Scientist: The target is a DUF4404 family protein from Xanthomonadaceae. Its largely helical site mixes greasy side chains with charged ones, so a binder has to cover nonpolar surface without stranding polar groups away from water.

The target sequence is: MNATAALDRQALIDRLDELRNEGAISATEHAELLEHFDSMQRDLREEMARLEPEYSRRLRDDGQPAADHWLTEVAETLGRHYGEATRRLTQRLSAVTGVTH

The starting nanobody is: DVQLVESGGGLVQPGGSLRLSCAYSGSTFFIVSIDWYRQAPGKERELVAGIGLLLAGLADSTNYADSVKGRFTISRDSAKNTVYLQMNSLKPEDTAVYYCNARFSFLVVKKDYWGQGTQVTVSS

A model of the two together, with the target as the first chain:
């Protein structure tokens, strides 16, 4: 079971197709958003491979509450990074950024 | 750690409206969903409405329990780090403590974060 499978590619495709069909995004914007997602997934896979050994060491040495806390802090930092990258892309796609604002 | 604080509960007449707020802290990038649950006395906690966060919230999706469809609306204001539950056409059966839940997933760590709850009472 993959820890990042929660970034569900099929669910994203379905949602982007809905936005495209509604005319909220263009075909070009649809492609850009999907490529952005795929690029983030590749980068996250590399980060997770780097993080798994360190998490295992902390779990062994410091116990589950401490290891989980550390991993949550790492996730917060990564989340800010990828969230900013996503926001930069969507600033050019104003119709998409209006979904929750 | 993610913190959740609910607000907006109270006493309301049947047919009335309330808006619940769930303020959250921290990044939602690895939060899979933010959901409202409710629990009436003597009953199990049940899902009311949820927002699935896709692509760091860019492509949010919503879902509702059958019993609230058409009456309740879940929404999110990412600038305010808040999820709302607009409850219209309230019925006595909606009386419960309403809880906000955030589901975190990163690597092997899966966690549910819960708020303390807010009481909604629908009574004439």
């Amino acid at each position: 079971m993959n820890a990042t499978a929660a970034l569900d590619r099929q669910a994203l495709i379905d949602r982007l197709d809905e936005l495209r069909n509604e005319g909220a995004i263009s075909a070009t914007e649809h492609a850009e958003l999907l490529e952005h997602f795929d690029s983030m997934q590749r980068d996250l896979r590399e980060e997770m491979a780097r993080l798994e050994p360190e998490y295992s060491r902390r779990l062994r040495d410091d116990g589950q509450p401490a290891a989980d806390h550390w991993l949550t802090e790492v996730a917060e930092t990564l989340g800010r990074h990828y969230g900013e990258a996503t926001r930069r892309l969507t600033q050019r796609l104003s119709a998409v950024t209006g979904v929750t604002h | 750690d993610v913190q959740l604080v609910e607000s907006g509960g109270g006493l309301v007449q049947p047919g009335g409206s309330l808006r619940l707020s769930c303020a959250y802290s921290g990044s939602t990038f690895f939060i899979v969903s933010i959901d409202w649950y409710r629990q009436a006395p003597g009953k199990e906690r049940e899902l009311v409405a949820g927002i699935g966060l896709l692509l760091a919230g860019l492509a949010d999706s919503t879902n509702y329990a059958d019993s609230v469809k058409g009456r309740f609306t879940i929404s999110r204001d990412s600038a305010k780090n808040t999820v709302y539950l607009q409850m219209n056409s309230l019925k006595p059966e909606d009386t419960a403590v309403y809880y906000c839940n955030a589901r975190f997933s990163f690597l092997v760590v899966k966690k549910d974060y819960w708020g303390q709850g807010t009481q909604v009472t629908v009574s004439s």

How does it meet that surface?

Colleague: All the structures and binding outcomes here are computational estimates, and none has been measured. In the binder's CDR1 loop, F29 and F30 lie against target L44 and G79. In CDR2, L54 and L55 cover target L12, while F106 and V109 in CDR3 rest on target L71.

Scientist: The first trial makes the binder substitutions S27D, L55N and F104L. Is it fair to say this variant outperforms the start?

Colleague: No, it is predicted to underperform badly, so the start is kept. Originally, the backbone of S27 hydrogen-bonds to target E76, L55 touches target L12, F37 and M40, and F104 covers target T72 and A75. The variant cannot be placed reliably. An acid near a glutamate, an amide in a greasy patch and a lost ring could each contribute.

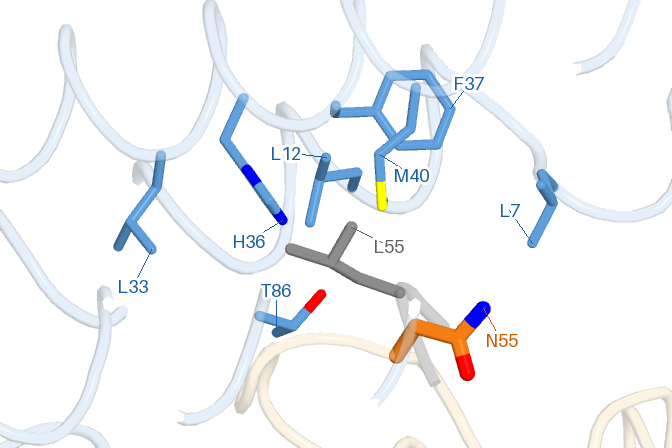
Binder L55N is laid onto the earlier pose near target L12, F37 and M40, with the old side chain gray, the new one orange and target residues blue. The close-ups each come from a single predicted structure, whose polar contacts are dashed; the text counts only contacts that most of the models share.

Scientist: For F29A, L54F and K110E, in which direction does binding move?

Colleague: Steeply downward in the prediction, and none is kept. F29 spans target M40, L44, G79 and Y82, L54 meets target A11 and L12, and K110 in CDR3 only grazes target A3. No dependable pose emerges. Alanine's methyl can hardly cover what a phenyl ring does, though the other substitutions may share the blame.

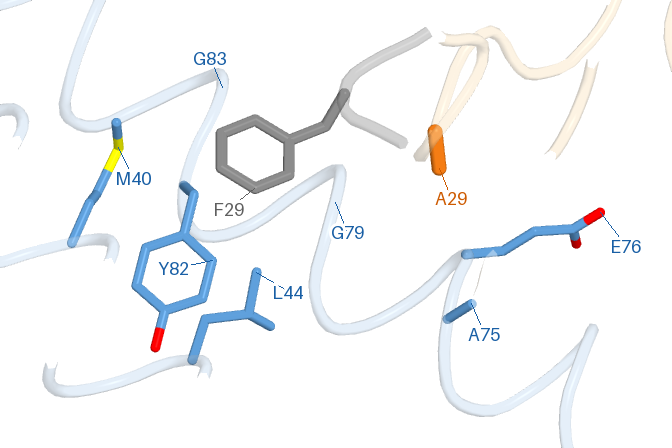
Binder F29A is shown with target M40, L44, G79 and Y82.

Scientist: Rank F30W, S105Q and V108P, made together, against the start. Which binds more strongly?

Colleague: The variant is predicted to be stronger and becomes the best design so far. W30 keeps the contacts with target L44, A75 and G79, trades target L78 for Y82, and hydrogen-bonds to the backbone of target A75. Tryptophan has a ring NH to donate, which phenylalanine lacks. In CDR3, Q105 rests on target T4, replacing serine's bond to the target A3 backbone, and P108 touches target L71 as well as Y55. Some neighboring CDR3 contacts are lost, and no single substitution can take the credit.

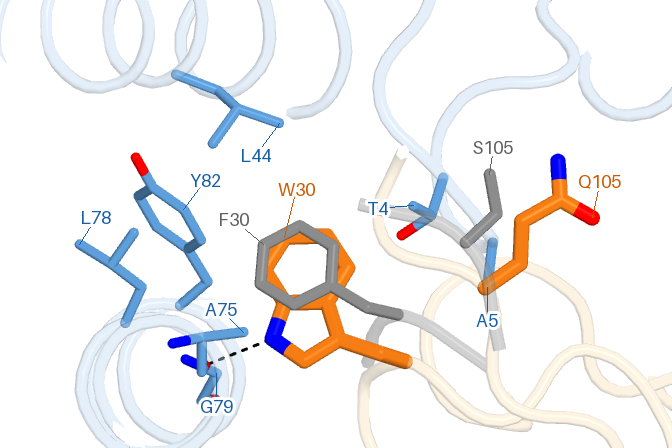
Binder F30W and S105Q appear with target T4, L44, A75, G79 and Y82.

Scientist: Does binding get worse or better with L54H and L107P?

Colleague: Better, the prediction says, and both carry forward. L54 lies against target A11, L12 and R15, whereas H54 has no lasting contact, but binder L55 picks up target A11 and R15. Binder S27 also gains target R80. P107 touches target N2, just as leucine does. Proline may stiffen CDR3, or CDR2 may settle more comfortably, and this trial cannot separate the two.

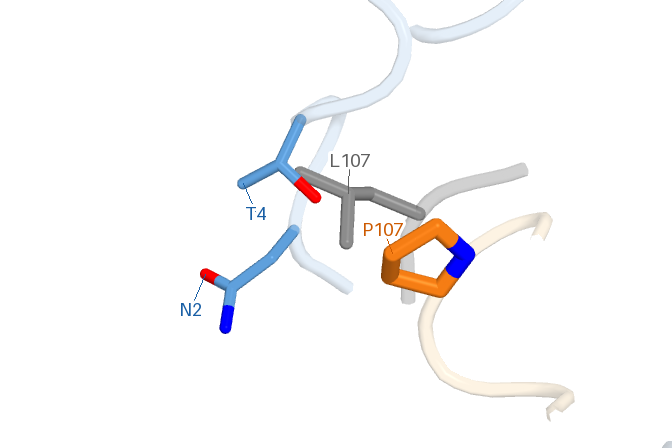
Binder L107P is shown beside target N2 and T4.

Scientist: What happens to binding with V32T?

Colleague: It is expected to stay put, so valine remains. In the best design so far, this CDR1 position has no steady contact with the target, and threonine makes none either. A similarly sized side chain with a hydroxyl seems to matter little here.

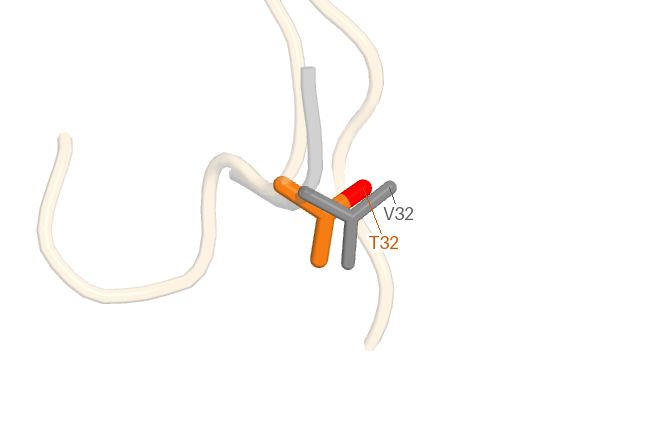
Binder V32T is shown with no target residue near enough to draw.

Scientist: Would V109M make the binder better?

Colleague: Probably not. Predicted binding is far worse, and valine stays. V109 sits against target D68 and L71. Methionine keeps both and reaches target T72, but the pose shifts, with binder S27 losing target R80 and binder L55 leaving target A11 and R15. I infer that a compact, branched side chain fits here, while a longer one disturbs the seating of the other loops.

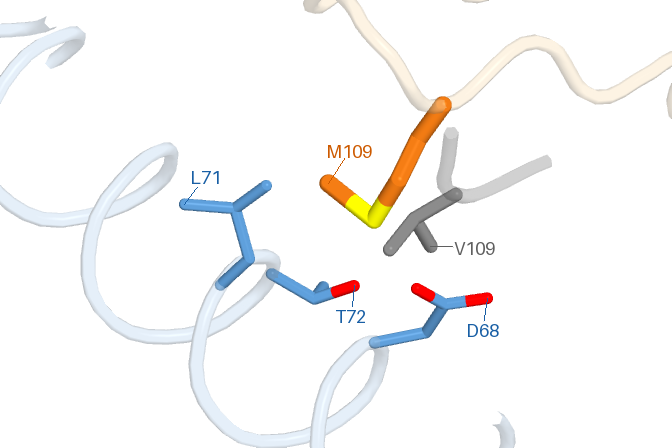
Binder V109M appears with target D68, L71 and T72.

Scientist: Is it correct that I34M outperforms the best design so far?

Colleague: Yes, it is computed to bind better, and it is kept. Neither isoleucine nor methionine at this CDR1 position holds a contact with the target, so the contacts don't explain the gain. Altered packing within the nanobody is one possibility.

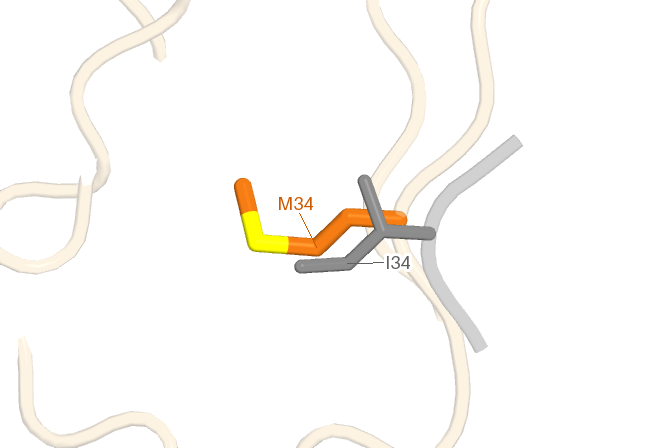
Binder I34M is shown with no target residue close enough to include.

Scientist: Which way, if any, does F104S move binding?

Colleague: Sharply downward in the model, so F104 stays. Its ring covers target T72 and A75, while serine holds on to nothing. The binder shifts, and its S27 loses the hydrogen bonds to target E76 and G79. As the only substitution in this trial, it suggests that the ring's packing on the helix also helps keep CDR1 in place.

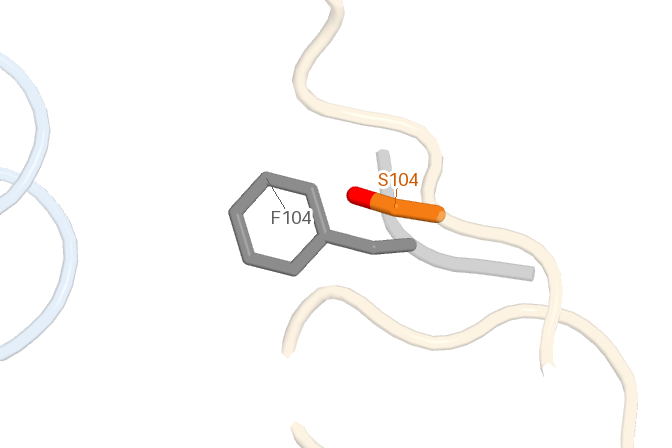
Binder F104S is shown with the old binder laid onto the new pose and no target residue within drawing range.

Scientist: How does a variant with S27N, L55I and A59I rank against the best design so far?

Colleague: The existing design is predicted to bind far more strongly and is retained. Its S27 bonds to target E76 and G79 and nestles against target G79 and R80, but N27 only bonds to the target E76 backbone. I55 exchanges target A11 and R15 for F37, and I59 in CDR2 adds target L12 to R15. The pose moves, and binder L58 loses its backbone bond to target R15. Extra bulk or different branching may spoil a close fit.

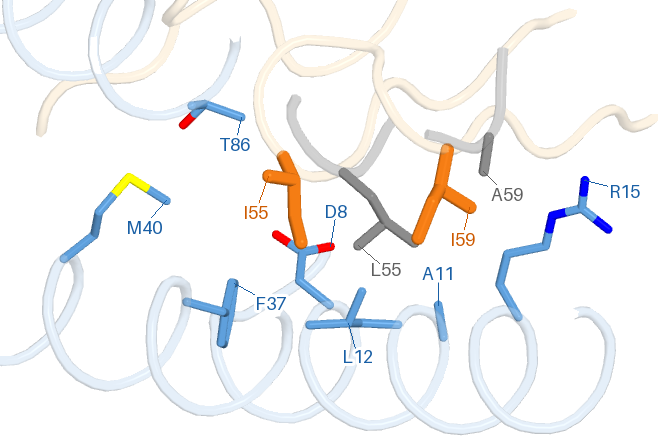
Binder L55I and A59I appear with target A11, L12, R15 and F37.

Scientist: Is binding worse or better with S27G alone?

Colleague: Worse, by the prediction, so serine stays. Glycine loses the hydrogen bonds to target E76 and G79 and the contact with target R80, and the pose shifts. Even the bond made by the binder's backbone goes, which suggests that serine both supplies a hydroxyl and steadies the loop.

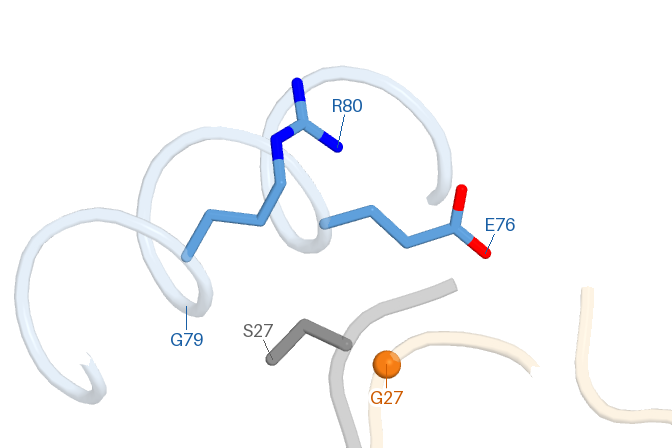
Binder S27G is shown with target E76, G79 and R80.

Scientist: What happens with S27K, F29E and F104N?

Colleague: Predicted binding falls a long way, and all are dropped. There is no trustworthy pose to read new contacts from. The variant replaces the hydrogen-bonding serine, puts a charge where F29 covers target M40, G79, Y82 and G83, and removes the ring over target T72 and A75. Burying polar groups without partners is costly, which may be part of the reason.

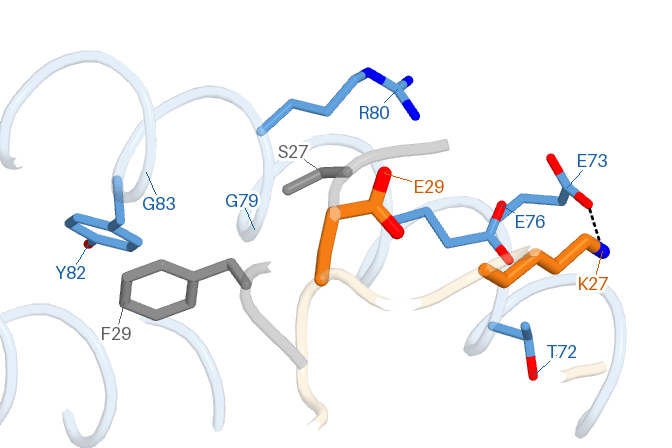
Binder F29E and S27K appear with target E76, G79, R80, Y82 and G83.

Scientist: Would S27Y, W30T and P107N improve the binder?

Colleague: Probably not. It looks far worse in the prediction and is set aside. In a different pose, Y27 just brushes target R80, without serine's hydrogen bonds. T30 only skims target G79, where tryptophan also reaches target L44, A75 and Y82. N107 has no stable contact, though proline's are already faint. The lost CDR1 fit is a plausible cause, but is not isolated.

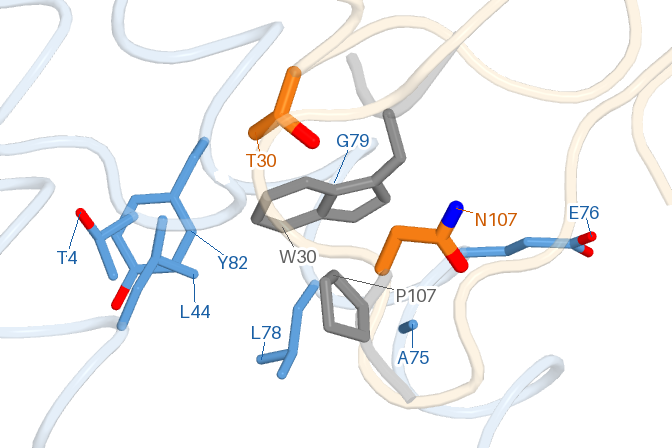
Binder W30T and P107N are shown with target T4, L44, A75, G79 and Y82.

Scientist: Can we say that G26R, W30D and F106Y together beat the best design so far?

Colleague: No, they are predicted to fall far short, with no reliable pose, and are discarded. G26 in CDR1 hardly meets target E76, but W30 and F106 both lie on target L44 and A75, and F106 also covers target M48 and L71. A carboxylate and a hydroxyl probably suit that nonpolar surface poorly, and arginine may crowd the loop.

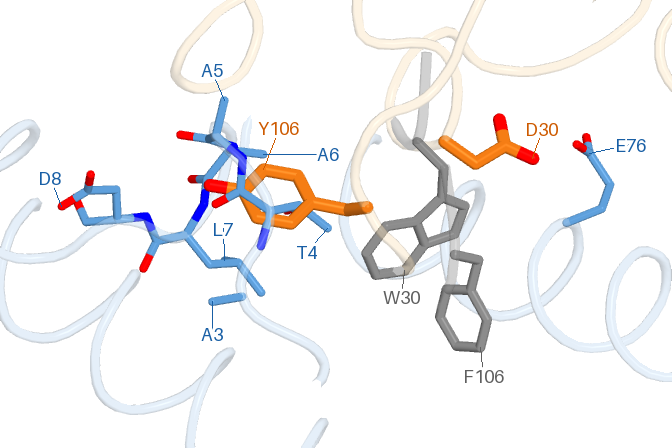
Binder F106Y and W30D are laid onto the earlier pose, with target A3 through D8 and E76 drawn.

Scientist: What is the direction of any change with W30F, L55F and P108V?

Colleague: Downward for computed binding, so none carries forward. Binder positions 30 and 108 return to their starting residues. F30 packs broadly but lacks the bond to the target A75 backbone, and V108 touches target Y55 as proline does. F55 gains target D8 and F37 and loses target R15, while binder A56 and L58 come off target F37. Either the missing bond or crowding in CDR2 could account for it.

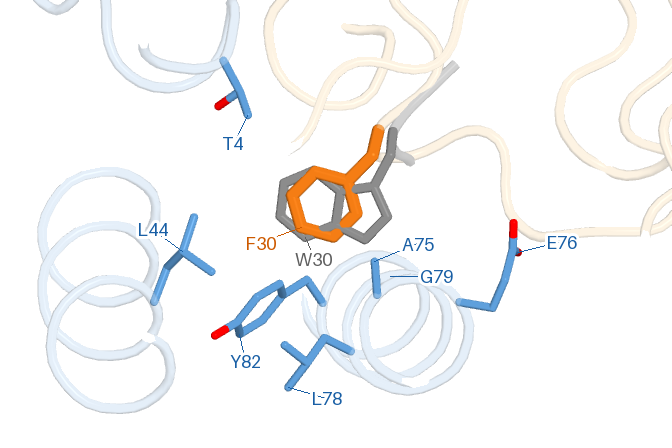
Binder W30F appears with target L44, A75, L78, G79 and Y82.

Scientist: Which is stronger, the best design so far or a variant with W30Y and L58S?

Colleague: The existing design, by a wide predicted margin, so it stands. Y30 touches target L78 and G79 but misses tryptophan's contacts with target L44, A75 and Y82. L58 leans on target F37 and V96 and bonds through its backbone to target R15, whereas S58 merely grazes target A11. The shifted pose gains a salt bridge from binder D1 to target R80, apparently too little to repay the lost packing.

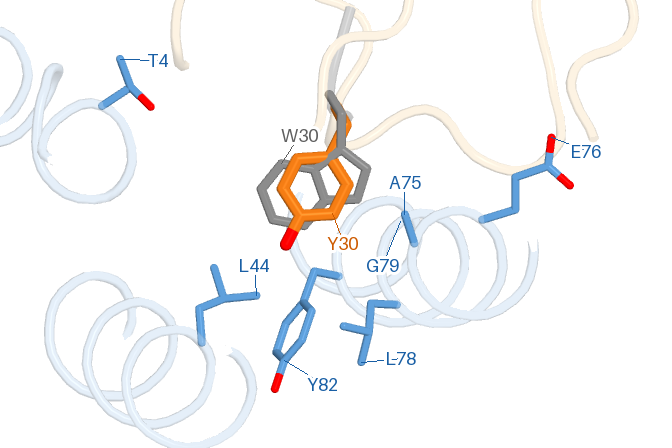
Binder W30Y is shown with target L44, A75, L78, G79 and Y82.

Scientist: Do S27T, F106Y and P108N make binding worse or better?

Colleague: Much worse, according to the model, and they are not kept. T27 retains target G79 and R80 but loses the bond to target E76. Y106 leaves target L44, M48, L71 and A75 for T72 and E76, hydrogen-bonding to the latter. N108 leaves target Y55, touches target L71 and bonds to target D68. The pose shifts, and the new polar bonds seem a poor exchange for nonpolar burial.

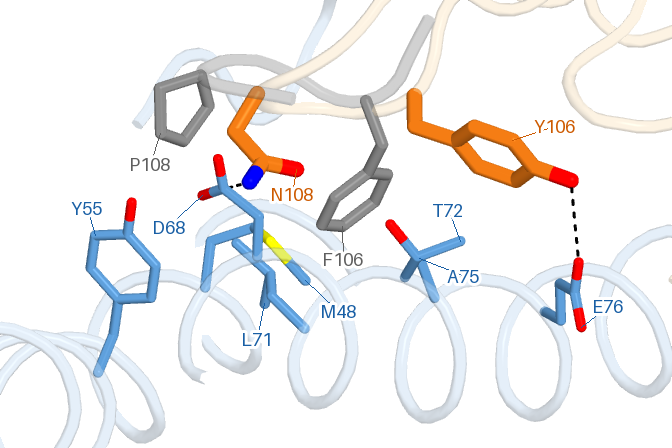
Binder F106Y and P108N appear with target M48, Y55, D68, L71, T72 and E76.

Scientist: Which design is best overall?

Colleague: The one carrying F30W, I34M, L54H, S105Q, L107P and V108P. It is predicted to bind far better than the start, with a confidently modelled interface.

Its sequence is: DVQLVESGGGLVQPGGSLRLSCAYSGSTFWIVSMDWYRQAPGKERELVAGIGLHLAGLADSTNYADSVKGRFTISRDSAKNTVYLQMNSLKPEDTAVYYCNARFQFPPVKKDYWGQGTQVTVSS

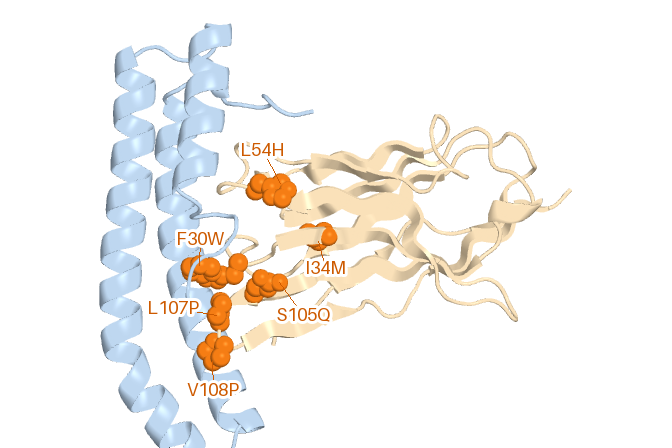
The whole final complex shows the target in pale blue and the binder in pale orange, with side chains that differ from the start as orange spheres.

Scientist: So what does this target want from a binder?

Colleague: The predictions favor aromatic rings against its helices: F29 on target M40 and Y82, W30 on target L44 with a bond to the target A75 backbone, F104 on target T72 and A75, and F106 on target M48 and L71. Around these they favor a small hydrogen-bonding serine at binder position 27, a compact valine at 109, proline at 108 against target Y55, and leucines at 55 and 58 over target L12 and F37, respectively. M34 helps without a steady contact.

The clearest things to avoid, each seen as a lone substitution, are stripping the side chain from S27, replacing the F104 ring with serine and lengthening V109. Less directly, the combined trials argue against small or more polar replacements at binder positions 29, 30, 55, 58 and 106. Overall, the predictions favor keeping the nonpolar packing seated over gaining polar bonds at its expense.